The target is a phage head closure protein from Lactobacillales. Its binding site combines the N-terminal segment with neighboring strands and loops.

Target sequence: MSLLNDLQWIAELQLIEEYIDDSDKPYEKRTKIRDLYYIEIGITAEEKYLSQQAKTNVVRRIKCRWDKTINEKTNGLKIDGVEYNISRIYTLPTRREMELSLAYVD

The starting design is a helical minibinder of 94 residues: GDAEILQMVKDLRAEYTQKIKDAIANWEEGGVSLKGLKEALRKLFEAFLPKARAILYKGEAEGFKDMEQLLQDLFDILFSIFDALERAEELMAQ

The two are predicted to dock like this:
Amino acid sequence: MSLLNDLQWIAELQLIEEYIDDSDKPYEKRTKIRDLYYIEIGITAEEKYLSQQAKTNVVRRIKCRWDKTINEKTNGLKIDGVEYNISRIYTLPTRREMELSLAYVD
Amino acid sequence: GDAEILQMVKDLRAEYTQKIKDAIANWEEGGVSLKGLKEALRKLFEAFLPKARAILYKGEAEGFKDMEQLLQDLFDILFSIFDALERAEELMAQ
Repeated sequence: MSLLNDLQWIAELQLIEEYIDDSDKPYEKRTKIRDLYYIEIGITAEEKYLSQQAKTNVVRRIKCRWDKTINEKTNGLKIDGVEYNISRIYTLPTRREMELSLAYVD
Repeated sequence: GDAEILQMVKDLRAEYTQKIKDAIANWEEGGVSLKGLKEALRKLFEAFLPKARAILYKGEAEGFKDMEQLLQDLFDILFSIFDALERAEELMAQ
């Protein structure tokens, strides 16, 4: 495993805004807030199994610097052209880090 | 051996501590804009990656006993670059 695919260390942090169209149907719009610098840490078989049981279908887990403004409802990520929802945030306060579990956008 | 690999990490940490400090000083002295500082820090990030890769490859090849700790030590250096980038973004938002 390589630490070191240079392009995979920069994500687009997104703001997710929900709107209602003229037919009362919700839709969402994603806009880039800033670059988010991260490292890939992978998912365990247990985490994948538990996420499937909860119907979140986590496919990646990343580590980045702790940012209190990031939350699962209003933020997403775009990595190498692929958009994700944040299904779980786990903070590591002693290191000022957080882990984001990511699922594909449906 | 392990001592050589740990020394390589220590040296890389010192190098990047100084490089980050120098980039910030150049901005403070008016040598570049905040956008220029951010670009310089991104270049430091890009230059860091092959150096970190070399240490990891050597650790794997020589059977370094605690590869997880080695990776974490390298992450610590990387996150110091991220801290500086985030600081520059905060200053630009002012």

The target offers nonpolar surface at Leu3, Leu4, Trp9, Tyr37 and Ile39, alongside charged residues including Asp35, Lys63, Arg65 and Arg96. The binder faces these with helices 2 and 3. All structures here are computed, and the effect of each swap is inferred from a prediction of the interface rather than measured.

## Variant 1: Leu49 and Phe75

The binder takes phenylalanine in place of Leu49, which touches target Leu4 and Trp9, and tyrosine in place of Phe75, which touches target Leu3 and Ile39. Computed binding is essentially unchanged, and the start remains the current lead. The new rings keep only target Trp9 and Ile39, respectively, so the added bulk appears to buy nothing.

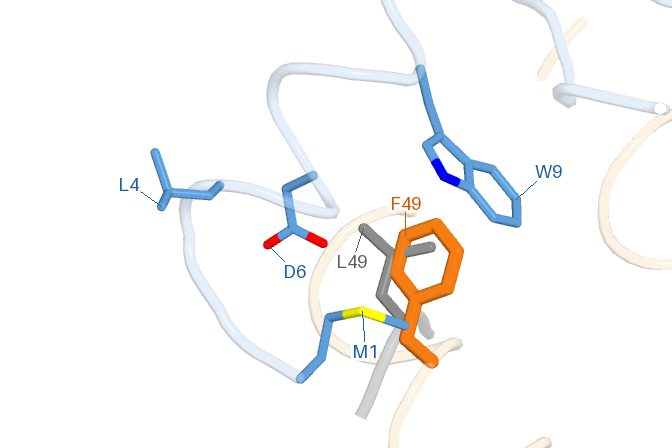
Phenylalanine in place of Leu49 near target Leu4 and Trp9, with the old side chain gray, the new orange and target residues blue. Throughout, dashed lines are the polar contacts of just the one model drawn; the description keeps to bonds found in a majority of the models.

## Variant 2: Asp83 and Glu89

Glutamate in place of Asp83 lengthens a side chain salt-bridged to target Arg65 and Arg96, while asparagine replaces Glu89, which grazes target Arg34, Asp35 and Tyr37. The modelled interface deteriorates. No reliable pose emerges, so disturbed salt bridges are only a possible cause.

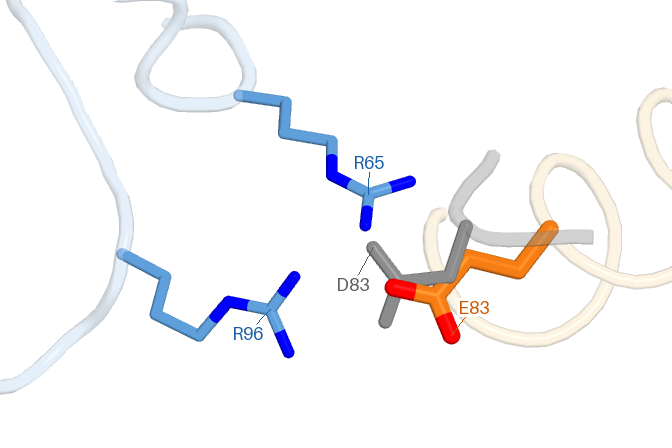
Glutamate in place of Asp83, with target Arg65 and Arg96.

## Variant 3: Leu49 and Tyr57

Lysine goes in place of Leu49, beside target Leu4 and Trp9, and glycine in place of Tyr57, which brushes target Ser2. The prediction comes out about level, and neither is kept. Lys49 still meets target Trp9, now joined by binder Phe48, perhaps offsetting lost contact with target Leu4.

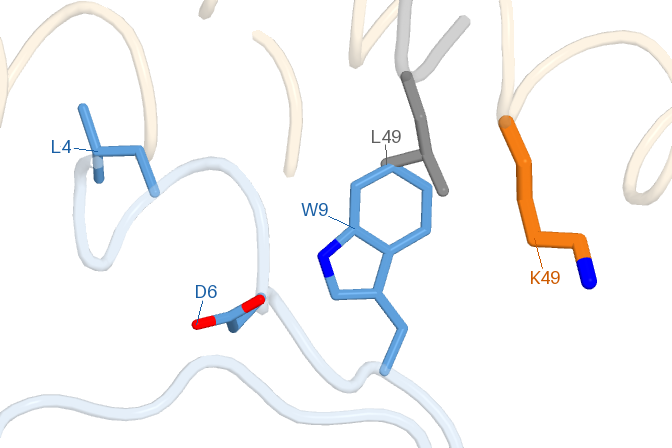
Lysine in place of Leu49, with target Leu4, Asp6 and Trp9.

## Variant 4: Phe75

Glutamate in place of Phe75 puts a charge on helix 3 where a ring rests against target Leu3 and Ile39. Computed binding goes up sharply, making this the current lead. Glu75 keeps both contacts while adding a hydrogen bond to target Ser2 and a salt bridge to target Lys63. Its carboxylate probably satisfies polar partners that the ring cannot.

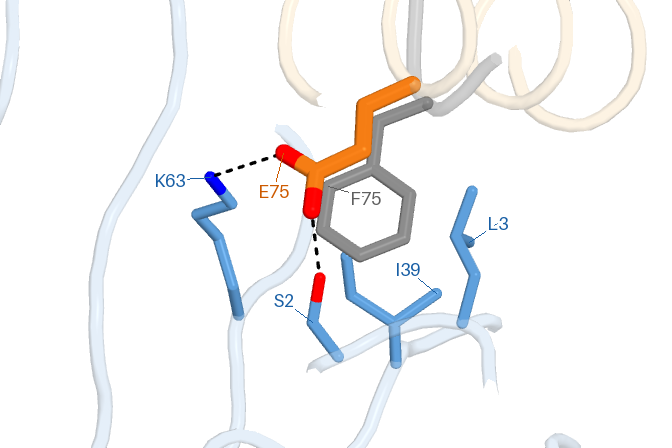
Glutamate in place of Phe75, with target Ser2, Leu3, Ile39 and Lys63.

## Variant 5: Arg53 and Asp83

Tyrosine replaces Arg53, which hydrogen-bonds to the backbone of target Leu3 and touches target Leu4. Tryptophan goes in place of Asp83, the partner of target Arg65 and Arg96. The calculation strongly disfavors the pair. It yields no trustworthy pose, though losing those polar links is a plausible cause.

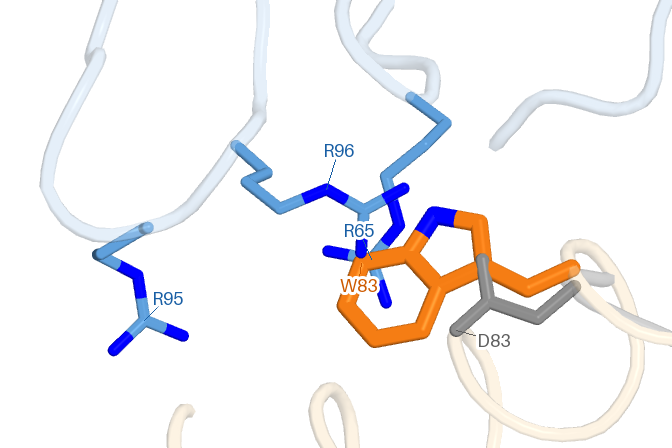
Tryptophan in place of Asp83, overlaid on the earlier pose near target Arg65, Arg95 and Arg96.

## Variant 6: Lys38

On helix 2, histidine goes in place of Lys38, which forms a salt bridge with target Asp35. The variant comes out behind in the prediction. His38 only skims target Tyr37, and binder Phe82 loses target Trp9 and Ile39; the cost may lie in this wider shift as well as the missing bridge.

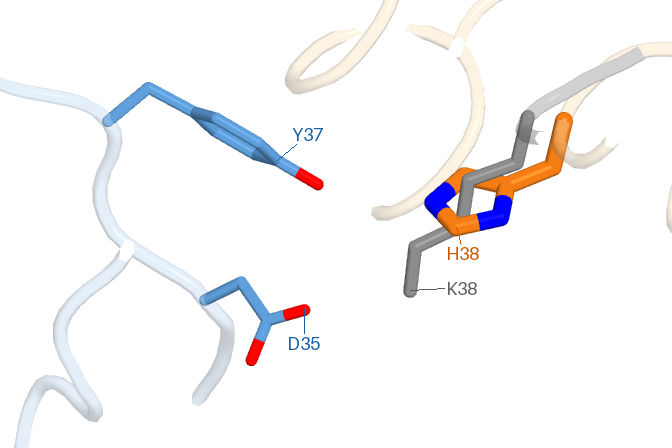
Histidine in place of Lys38, with target Asp35 and Tyr37.

## Variant 7: Leu71 and Glu86

This variant has glutamate in place of Leu71, which lies against target Met1 and Leu3, and glutamine in place of Glu86, salt-bridged to target Arg34. Computed binding goes down. Gln86 touches target Arg34 and Arg65, but Glu71 hardly reaches the target. Trading nonpolar packing for a charge is a likely cost, although neither swap is isolated.

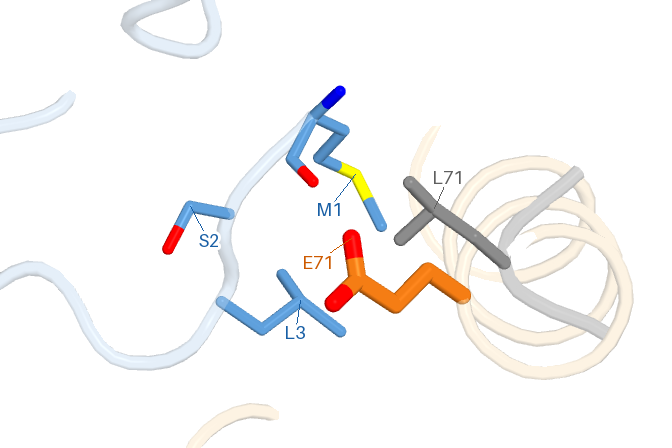
Glutamate in place of Leu71, with target Met1, Ser2 and Leu3.

## Variant 8: Lys38

Tryptophan goes in place of Lys38, the partner of target Asp35. The modelled interface holds about steady, and the current lead stays. Trp38 merely grazes target Tyr37. Since the salt bridge disappears here too, its loss alone seems insufficient to explain the histidine result.

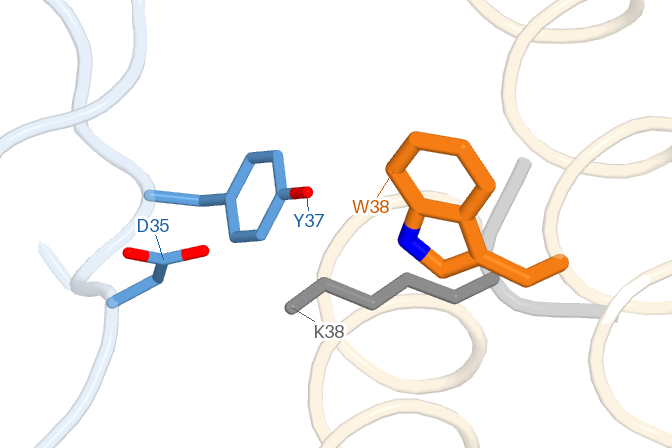
Tryptophan in place of Lys38, with target Asp35 and Tyr37.

## Variant 9: Phe79

Methionine in place of Phe79 changes a helix 3 residue lying across target Lys63, Cys64 and Arg65. The modelled interface deteriorates badly. Met79 reaches target Ile39, Cys64 and Glu97 but leaves both basic residues. A flat ring probably covers their long aliphatic stems better than a flexible chain does.

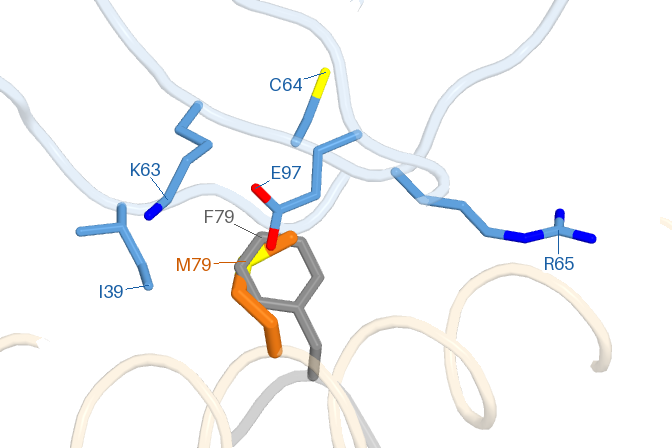
Methionine in place of Phe79, with target Ile39, Lys63, Cys64, Arg65 and Glu97.

## Variant 10: Arg42 and Glu75

Aspartate replaces Arg42, which pairs with target Asp35 and contacts target Trp9, Ile10 and Tyr37. Phenylalanine returns in place of Glu75, the partner of target Ser2 and Lys63. The variant falls far behind in the prediction, without a dependable pose. Undoing variant 4 probably hurts, and Asp42 may also repel target Asp35.

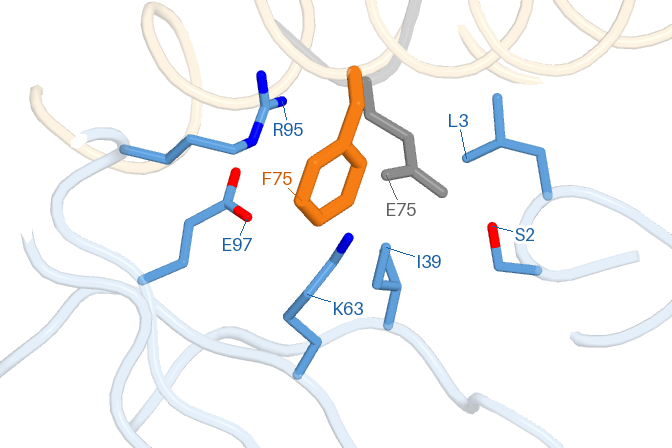
Phenylalanine in place of Glu75, overlaid on the earlier pose near target Ser2, Leu3, Ile39 and Lys63.

## Variant 11: Ser80

Tryptophan goes in place of Ser80, which only brushes target Arg65. Computed binding drops steeply. Trp80 finds no lasting partner, while binder Leu71, Phe82 and Glu89 each lose an interaction. The bulk may shift helix 3, but local contacts do not explain the result.

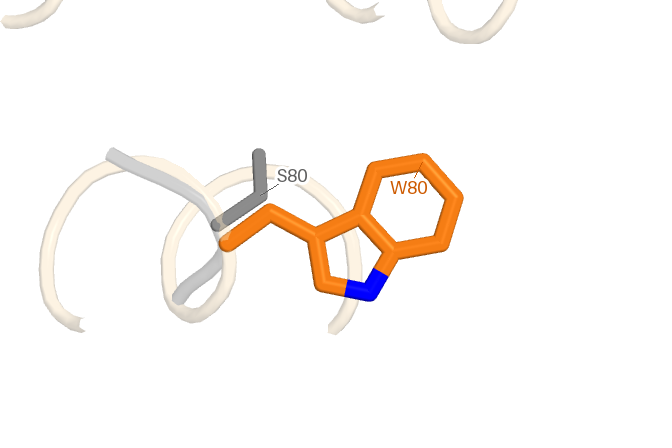
Tryptophan in place of Ser80, with no target residue near enough to draw.

## Variant 12: Phe82 and Glu86

The swaps are proline in place of Phe82, nestled among target Trp9, Tyr37, Tyr38 and Ile39, and tyrosine in place of Glu86, paired with target Arg34. They are heavily disfavored by the calculation. Tyr86 hydrogen-bonds to that arginine, while Pro82 retains only target Tyr37. Lost aromatic packing and proline's tendency to break helices could both contribute.

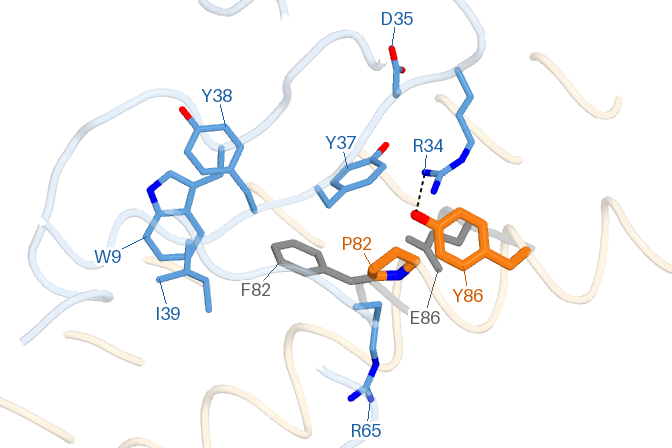
Proline and tyrosine in place of Phe82 and Glu86, with target Trp9, Arg34 and Tyr37.

## Variant 13: Arg42 and Phe45

Tryptophan goes in place of both Arg42, which contacts target Trp9, Ile10, Asp35 and Tyr37, and Phe45, which leans on target Trp9. The modelled interface worsens. Trp45 spreads onto target Ile10 and Tyr37, but Trp42 keeps only that isoleucine. Binder Phe82 and Leu85 lose target Trp9, suggesting that the larger rings crowd them out.

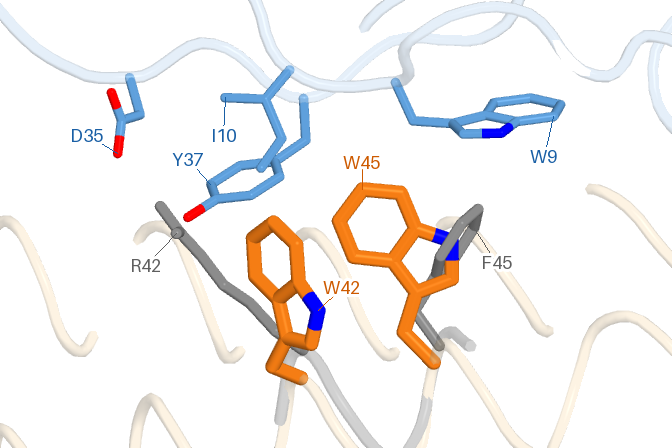
Tryptophans in place of Arg42 and Phe45, with target Trp9, Ile10, Asp35 and Tyr37.

## Variant 14: Glu86 and Glu89

Glutamine replaces Glu86, the partner of target Arg34. Aspartate goes in place of Glu89, which hydrogen-bonds to target Tyr37 and presses against target Asp35. The pair comes out ahead in the prediction and becomes the current lead. Gln86 makes only glancing contact, and Asp89 keeps the hydrogen bond. The shorter acid no longer presses on target Asp35, which may ease repulsion, although the charges remain close.

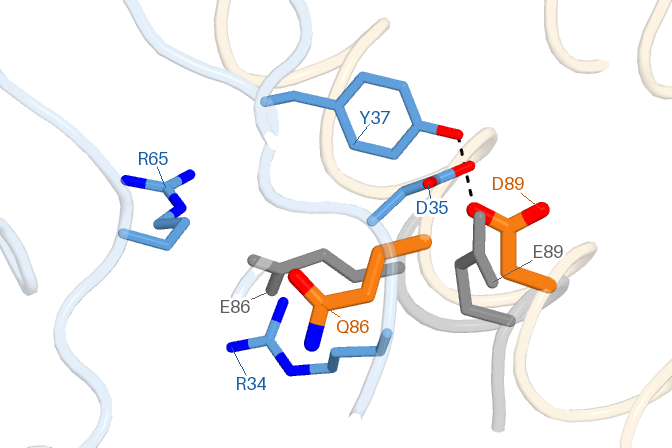
Glutamine and aspartate in place of Glu86 and Glu89, with target Arg34, Asp35 and Tyr37.

## Variant 15: Arg42 and Phe45

Lysine goes in place of Arg42, which has no stable target contact in the current lead, and valine in place of Phe45, beside target Trp9. The modelled interface improves, and both swaps carry forward. Both new residues touch that tryptophan, and binder Asp83 regains a salt bridge to target Arg96 lost in variant 14. Smaller side chains may fit around the ring more easily.

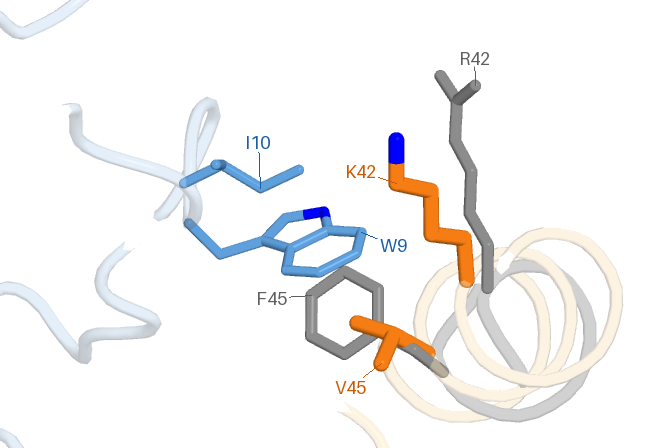
Lysine and valine in place of Arg42 and Phe45, with target Trp9 and Ile10.

## Variant 16: Ala14 and Tyr57

Glutamate replaces Ala14, on helix 1 and without a target partner, and arginine goes in place of Tyr57, which touches target Leu4. The calculation shows no real preference, so neither is kept. Glu14 stays out of contact and Arg57 meets the same leucine, which likely accounts for the tie.

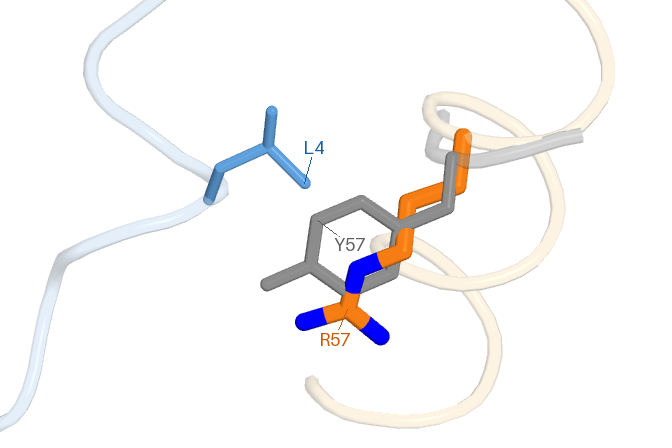
Arginine in place of Tyr57, with target Leu4.

## Variant 17: Leu71

Isoleucine in place of Leu71 reshapes a side chain resting on target Met1 and Leu3. Computed binding scarcely moves, and leucine stays. Ile71 keeps only target Met1, suggesting that nonpolar character matters more here than exact shape.

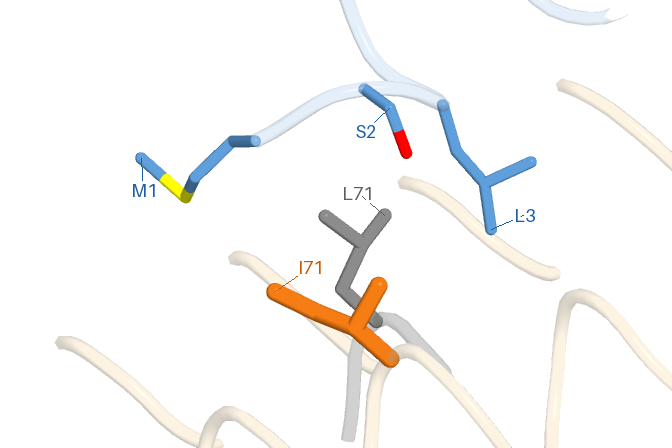
Isoleucine in place of Leu71, with target Met1, Ser2 and Leu3.

## What the predictions favor

Variant 15 is the best overall, far ahead of the start in the prediction and with a confidently modelled interface. It carries Lys42, Val45, Glu75, Gln86 and Asp89.

Final sequence: GDAEILQMVKDLRAEYTQKIKDAIANWEEGGVSLKGLKEALKKLVEAFLPKARAILYKGEAEGFKDMEQLLQDLEDILFSIFDALQRADELMAQ

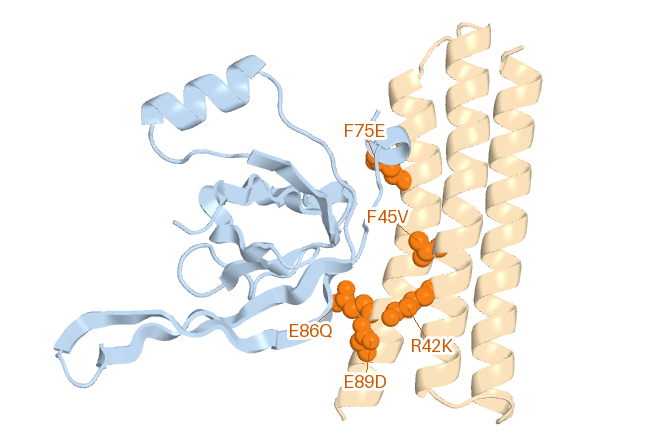
The final complex, with the target pale blue, the binder pale orange and side chains that differ from the start as orange spheres.

The clearest predicted preferences lie on binder helix 3: glutamate at 75 for target Ser2 and Lys63, and phenylalanine at 79 across target Lys63 to Arg65. Paired swaps suggest, less firmly, a nonpolar residue at 71 for target Met1, an aromatic at 82 for target Trp9 and Tyr37, and aspartate at 83 for target Arg65 and Arg96. Binder Gln86 and Asp89 are favored together.

On helix 2, the calculation favors Lys42 with Val45 around target Trp9, and the best design retains Arg53 against the target's N-terminal backbone. Binder positions 49 and 57 tolerate the swaps tried. The predictions argue against histidine at 38, methionine at 79 and tryptophan at 80 and, from paired swaps only, against acids at 42 or 71, proline at 82 and tryptophans at both 42 and 45.